Side-chain changes in a minibinder against a Coprobacillus cateniformis heme-binding protein

The binder covers a largely hydrophobic patch of strands and neighboring helices on the heme-binding protein from Coprobacillus cateniformis, with polar loops around the rim. All structures and binding outcomes here come from computation, and none from experiment.

The target, possibly one domain of the full protein: MDYIQSHQLKSVGVRIVYKGLVIFQYLMDGKSEDIWLKRKERTVIESGHSSYYTFLHQDQYSTWIDNDNYTLGGGGFPITENQQVVGAICISGLKHDEDHQLIVEILRKLLKEDHL

The starting binder, 94 residues long: LSLKTAIINLIESIIAAIIAIIIAASKGDDGGKIVFSRKKVIRFLEQALKNAEEALKEMEKEDDDSEYMKINKENLKEAIRNLKELLEILKKNQ

Co-folded model of the target and the binder:
Amino acid sequence: MDYIQSHQLKSVGVRIVYKGLVIFQYLMDGKSEDIWLKRKERTVIESGHSSYYTFLHQDQYSTWIDNDNYTLGGGGFPITENQQVVGAICISGLKHDEDHQLIVEILRKLLKEDHL
Amino acid sequence: LSLKTAIINLIESIIAAIIAIIIAASKGDDGGKIVFSRKKVIRFLEQALKNAEEALKEMEKEDDDSEYMKINKENLKEAIRNLKELLEILKKNQ
């Protein structure tokens, strides 16, 4: 489980934004462009949901489907404070559902270790 | 390979810090509890900063002049600056 997550992280770009600050961005394996990470961030911030949610509810986001500023696919996850999205965790480089699931599994693991 | 491990550790520690921020925010404003939650967030962010500085150190051992490594180095330096700025803001409001 931890090995699978660590292996998948070697193949992706990661971008984490909190309250307007890019607190982390890194591109693994020679990736030189962060355009998909930025699209996932925008999709999360403007939808108020994960980018995977917008994929599952495409009928509610029809004007975004062919718009290069958005991506209706997994890999963007909201950071929410008091029911307001204040940032995003973004991963890109796998299949879109795998990008989403990687974020979810990392969060689930760290929440189980809540006594860090 | 050592660099990749340092980056993975950094990713995990940043996400842990964000989880702590979310938990602190969800408890509401309760004077003493806000102080405890802020101290916990500061501690996690300090660990993320330490991991970021270690990752930069490992990255500088890599004698790699490729464009994507230059981009990643600049992004990591920016992350370190932003972590320091966030820590300063949180400590100032104590």

Binder helix 1 lays a row of isoleucines across the patch, helix 3 follows the target strand from V22 to L27, and helix 2 reaches the edges. Each trial modifies the parent, meaning the best design so far. Changed positions always belong to the binder.

Trial 1 changes G to I at position 31 in helix 2, where the glycine has no stable contact with the target. The change is predicted to be advantageous and enters the parent. I31 makes no stable contact either, so the interface offers no explanation. Replacing a flexible glycine may steady the binder itself.

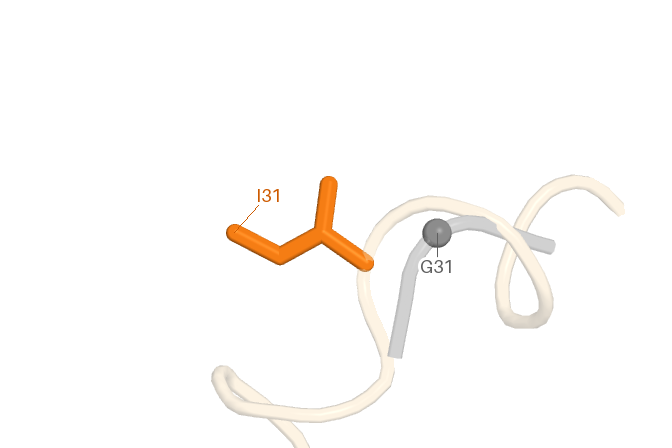
G to I at position 31, with no target residue near enough to draw; close-ups show old side chains in gray, new ones in orange and target residues in blue. These views use one predicted model apiece and draw its polar contacts as dashes; a bond that most other predictions lack is treated as absent in the text.

Trial 2 changes Y to Q at position 68 in helix 3, where the ring rests against target G30. The result is a poorer predicted binder. Q68 only grazes target L27 and K31, and binder I14 loses contact with target I23. A flat ring probably covers the exposed backbone of a glycine loop better than a flexible amide does.

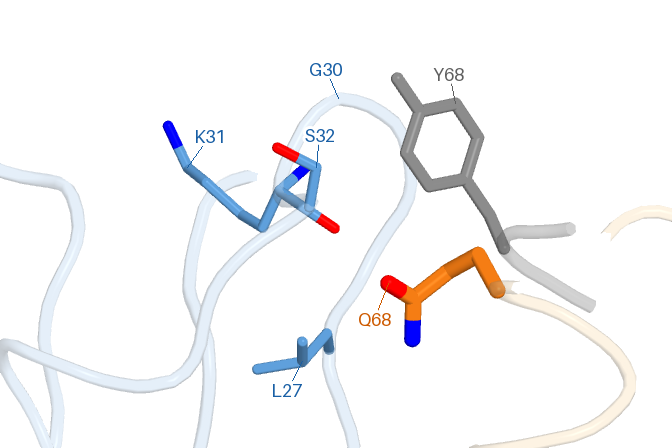
Y to Q at position 68, beside target L27, G30, K31 and S32.

Trial 3 changes A to N at position 25 in helix 1, which lies against target E81. This is predicted to be tolerated, and the parent stays. N25 keeps the contact and adds a hydrogen bond to E81. At the rim, such a bond may merely replace one with water.

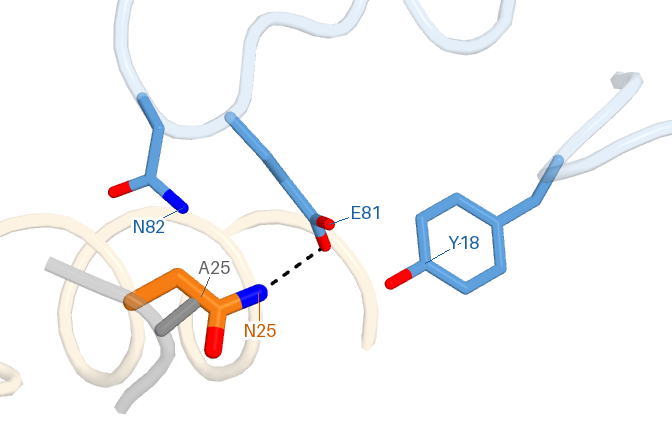
A to N at position 25, near target Y18, E81 and N82.

Trial 4 combines I to L at position 8, I to V at position 15 and A to G at position 25. In the parent, I8 contacts target S6, L9 and K10, I15 contacts target I106 and L110, and A25 meets target E81. Together the changes are predicted to be damaging. L8 moves to target Q5, V15 keeps its partners, and G25 just brushes target N82. Binder I22 leaves target I79, though new contacts form elsewhere. Altered packing along helix 1 could be responsible, but no single change can be blamed.

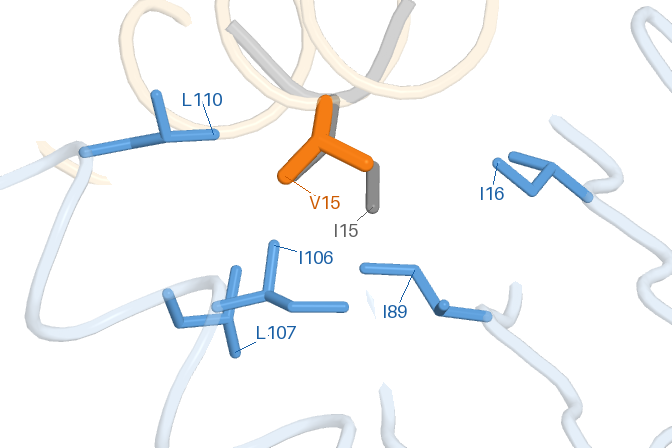
I to V at position 15, among target I16, I89, I106, L107 and L110.

Trial 5 makes I to A at position 8, Y to K at position 68 and A to R at position 79. The old residues touch the target at S6, L9 and K10, at G30, and at F24, respectively. This design is a far poorer predicted binder. It has no reliable modelled placement, so new contacts cannot be read. Lost hydrophobic bulk and a long, charged arginine crowding the strand are both plausible causes.

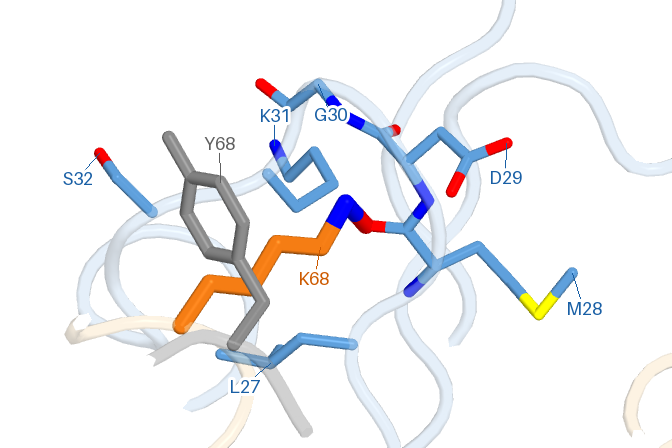
Y to K at position 68, by the target stretch from L27 to S32.

Trial 6 changes E to D at position 12, F to Q at position 44 and M to R at position 69. E12 sits against target M1, while F44 and M69 lightly touch target D114 and Y26. The set is predicted to be damaging. D12 still meets M1, but Q44 and R69 have no lasting target contact. Such small losses explain little, and the cost may lie partly within the binder, since aspartate suits helices less well than glutamate.

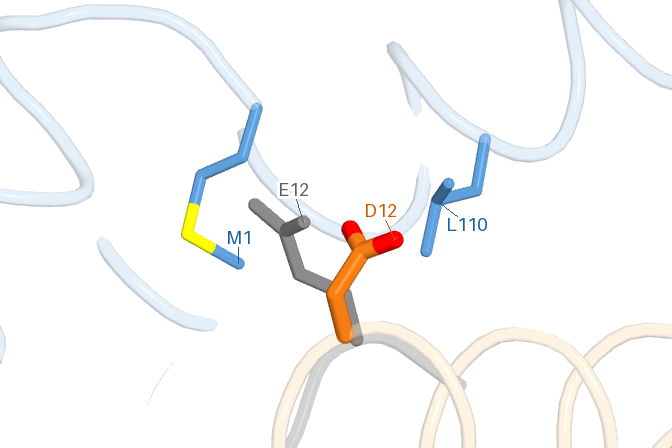
E to D at position 12, near target M1 and L110.

Trial 7 brings E to H at position 12, F to H at position 44 and N to G at position 72. E12 contacts target M1 and F44 skims target D114. N72 lies against target Y26 and L27 and hydrogen bonds to the L27 backbone. The combination is predicted to be severely damaging. The binder docks differently, with H12 on target I106, H44 hydrogen bonded to target E113, and G72 hardly reaching target Y26 and M28. Losing the asparagine's backbone bond may release helix 3, although that change is not tested alone.

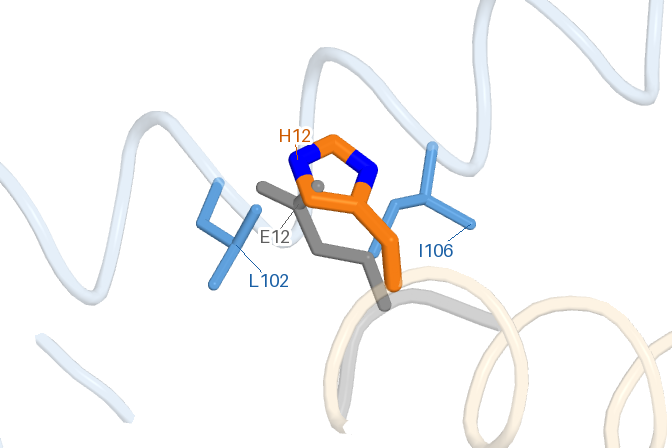
E to H at position 12, near target L102 and I106, with the old binder laid onto the new pose.

Trial 8 changes K to H at position 4 in helix 1, where the lysine forms a salt bridge with target D29. A much poorer predicted binder results. H4 only brushes target M28 and D29, and binder I8 loses target K10. Histidine is shorter and mostly neutral, so the missing salt bridge may matter in this particular parent.

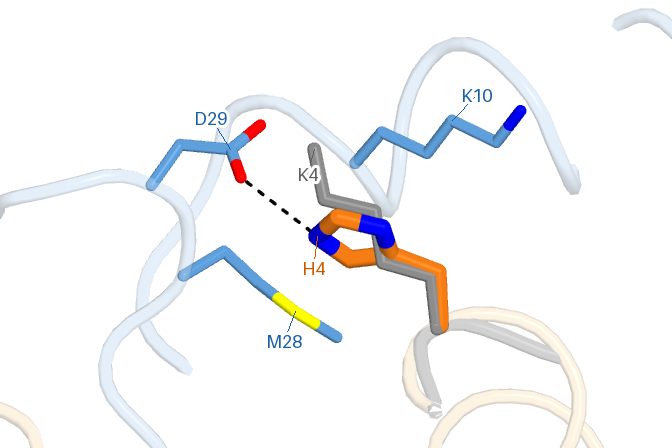
K to H at position 4, near target K10, M28 and D29.

Trial 9 combines K to H at position 4, L to A at position 10 and I to T at position 14, all in helix 1. K4 pairs with target D29, L10 rests on target F24, and I14 contacts target I23 and F24. This is a far better predicted binder and becomes the parent. H4 grazes target K10 and M28, A10 keeps F24, and T14 contacts target I16, I23 and F24. Binder I8 trades target K10 for M1, binder I18 gains target Y18, and binder Y68 hydrogen bonds to target Y26.

Since histidine alone is so costly in the predictions, the changes at positions 10 and 14, singly or together, more than offset it. Smaller side chains may let the helix settle more snugly over the strands. The salt bridge is evidently dispensable in this setting.

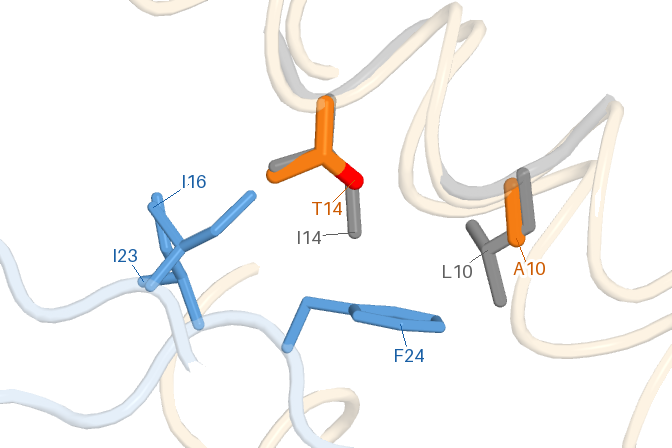
I to T at position 14 and L to A at position 10, against target I16, I23 and F24.

Trial 10 tries A to N at position 25 in the new parent, where the alanine still meets target E81. The change is predicted to be tolerated without gain and is not kept. N25 again hydrogen bonds to E81. Binder N82 gains packing against target V22, while binder Y68 loses its bond to target Y26. An extra polar contact at this edge again seems to be worth little.

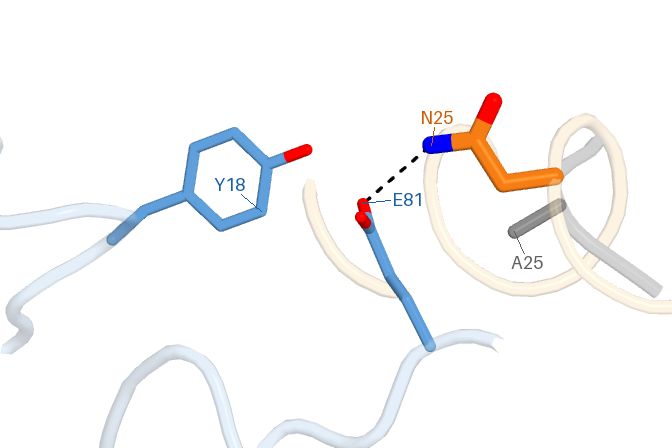
A to N at position 25, near target Y18 and E81.

Trial 11 changes E to I at position 78 in helix 3, which only just reaches target V22. The prediction is neutral, so the parent stands. I78 reaches V22 no better, and binder I18 loses target I16. A hydrophobic side chain presumably helps only if it comes close enough to bury surface.

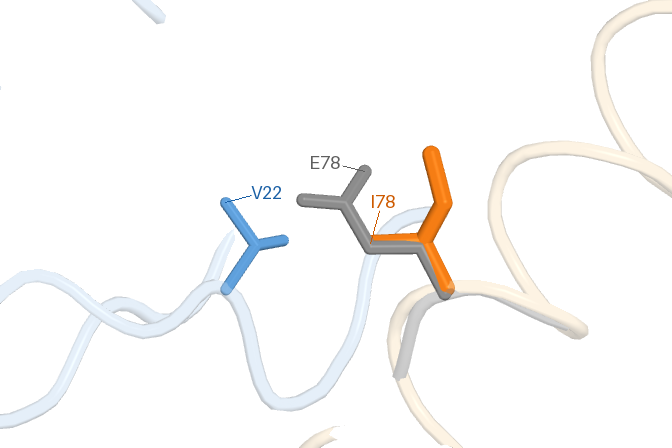
E to I at position 78, beside target V22.

Trial 12 changes I to A at position 22 in helix 1, which leans on target I79. Predicted binding is about the same, and the isoleucine is retained. A22 only skims target T80, and binder Y68 loses target M28. Binder I18 also contacts I79 in the parent, which may make the bulk at position 22 expendable.

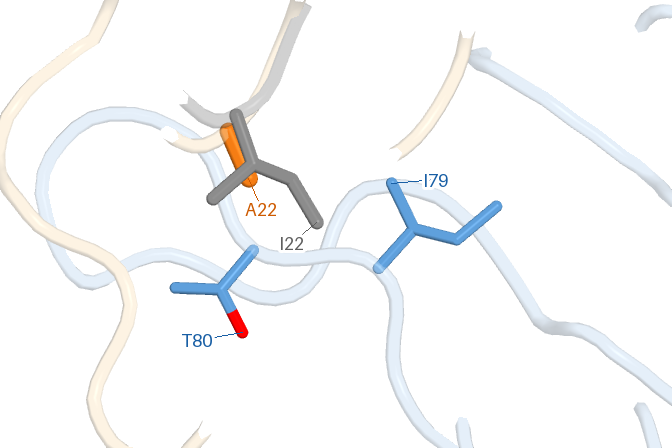
I to A at position 22, near target I79 and T80.

Trial 13 changes F to H at position 44 in helix 2, whose ring now lies against target H115 and L116. The swap is predicted to be tolerated but is not adopted. H44 makes only glancing contact with target D114, and binder N82 gains packing against target V22. The end of the target chain may be too mobile for this contact to count for much.

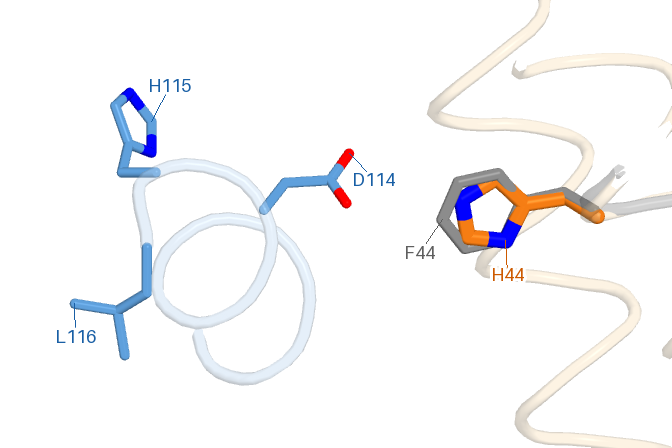
F to H at position 44, by target D114, H115 and L116.

Trial 14 changes A to V at position 25, next to target E81. The design is neither a better nor a poorer predicted binder, and alanine stays. V25 keeps the E81 contact. Binder H4 gains a hydrogen bond to the backbone of target S6 and binder I7 reaches target F24, while binder I15 and I18 lose target I106 and I16, respectively. These shifts may roughly cancel.

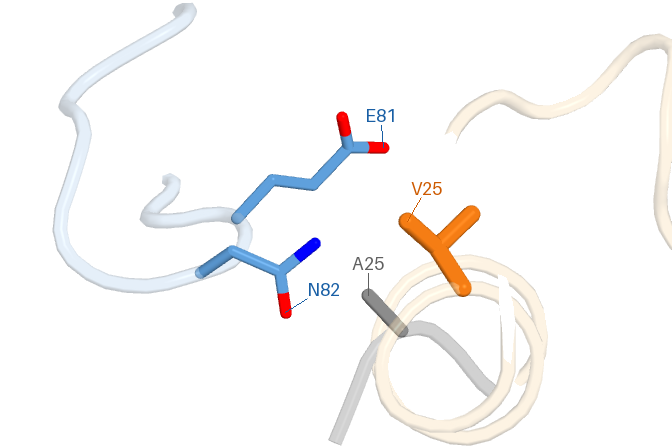
A to V at position 25, near target E81 and N82.

Trial 15 changes I to V at position 15 in helix 1, which nestles among target I16, I89, I106 and L110. This is predicted to be tolerated, with no change of parent. V15 holds I106 and L110 but loses the others, and binder I18 leaves target I16. Perhaps in compensation, binder E12 forms a salt bridge with target K109, and the backbone of binder A25 hydrogen bonds to target N82. The result also suggests that valine alone does not explain trial 4, although the parent differs.

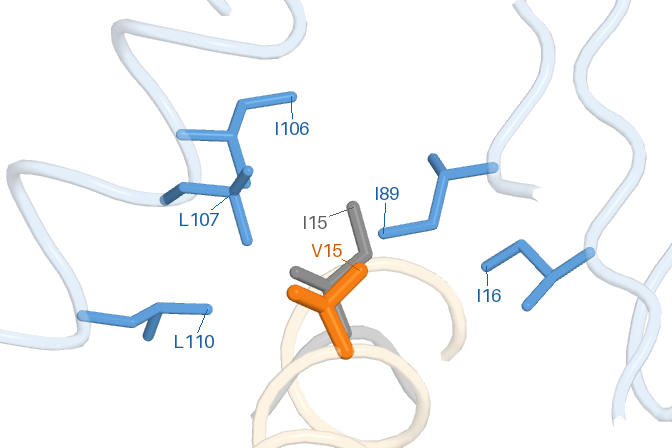
I to V at position 15, among target I16, I89, I106, L107 and L110.

Trial 16 makes T to R at position 14, A to S at position 25 and L to F at position 83. T14 contacts target I16, I23 and F24, A25 contacts target E81, and L83 in helix 3 contacts target I23. The set is predicted to be highly damaging. No trustworthy docked arrangement emerges. Two larger side chains near I23, one of them charged, may overfill the center of the interface.

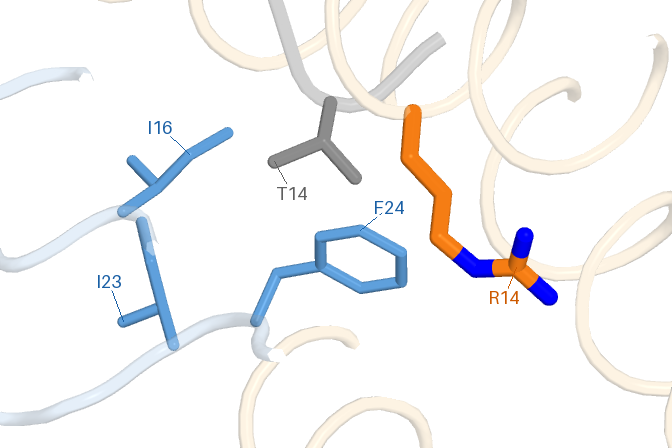
T to R at position 14, facing target I16, I23 and F24.

Trial 17 changes I to Y at position 7, Y to F at position 68 and N to F at position 72. I7 lies on target Y26 and M28. Y68 hydrogen bonds to target Y26 and covers M28 and G30, while N72 contacts target Y26 and L27 and bonds to the L27 backbone. The outcome is a far poorer predicted binder. Its position on the target is too uncertain to assign contacts. Neither phenylalanine side chain can make the old hydrogen bonds, and the added rings could crowd Y26.

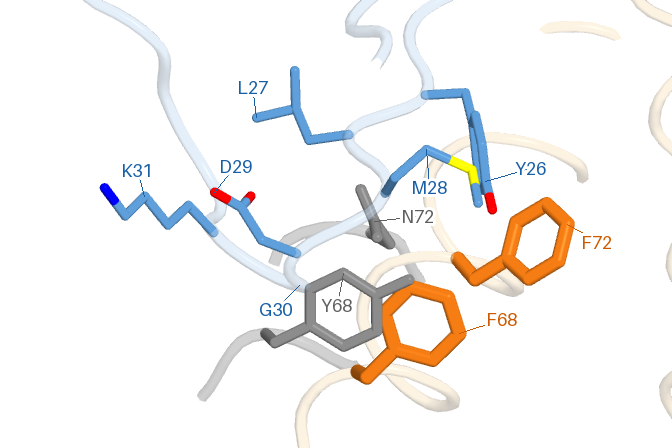
Y to F at position 68 and N to F at position 72, along target Y26 through K31.

Trial 18 combines T to R at position 14, A to H at position 25 and N to T at position 75. T14 sits on target I16, I23 and F24, A25 on target E81, and N75 in helix 3 on target Q25. These changes are predicted to be very damaging. Yet all keep their partners and add hydrogen bonds, R14 to the I23 backbone, H25 to E81 and T75 to the Q25 backbone. Binder I8 loses target M1, binder E12 loses its bond to the M1 backbone, and binder I18 loses target I16. Burying arginine's charge among hydrophobic residues could explain both this trial and trial 16, though neither isolates it.

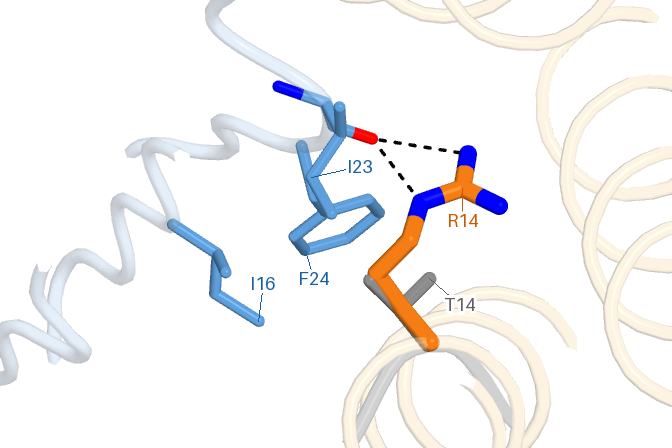
T to R at position 14, against target I16, I23 and F24.

The best design overall comes from trial 9 and is a far better predicted binder than the start. It carries G to I at position 31, K to H at position 4, L to A at position 10 and I to T at position 14, and its interface is modelled with confidence.

Its sequence: LSLHTAIINAIESTIAAIIAIIIAASKGDDIGKIVFSRKKVIRFLEQALKNAEEALKEMEKEDDDSEYMKINKENLKEAIRNLKELLEILKKNQ

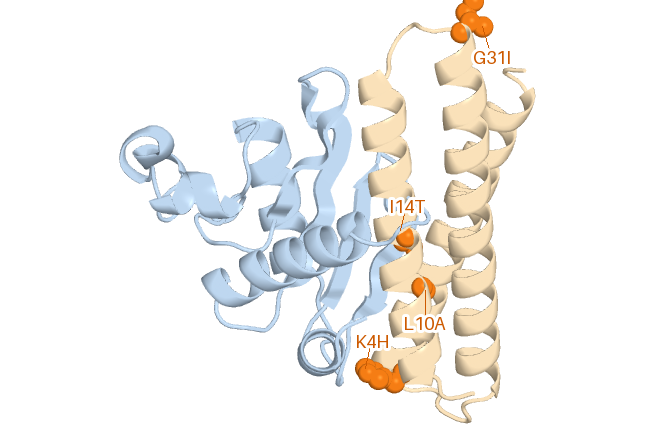
The final complex, with the target in pale blue, the binder in pale orange and side chains that differ from the start as orange spheres.

On this target, the predictions favor a hydrophobic helix face with compact side chains near its center. Binder I11, I15, I18 and I19 cover the patch formed by target L9, V14, I16, I79, I89 and the helix from I106 to L111, and valine also serves at position 15. Beside target I23 and F24, small residues are favored, with A10 and T14 supported as a pair and A79 and L83 retained nearby.

Along the target strand and its adjoining loop, the favored designs keep binder I7 against target Y26 and M28, Y68 over target G30, and N72 and N82 hydrogen bonded to the backbones of target L27 and V22. Binder positions 22, 25, 44 and 78 are more forgiving, but the single changes tried there bring no predicted gain, even with an added hydrogen bond.

The predictions argue against glutamine at position 68, and against histidine at position 4 without the smaller residues at 10 and 14. On the weaker evidence of combined changes, they also discourage arginine at positions 14 and 79, extra bulk near target I23 or Y26, and giving up the asparagine at position 72.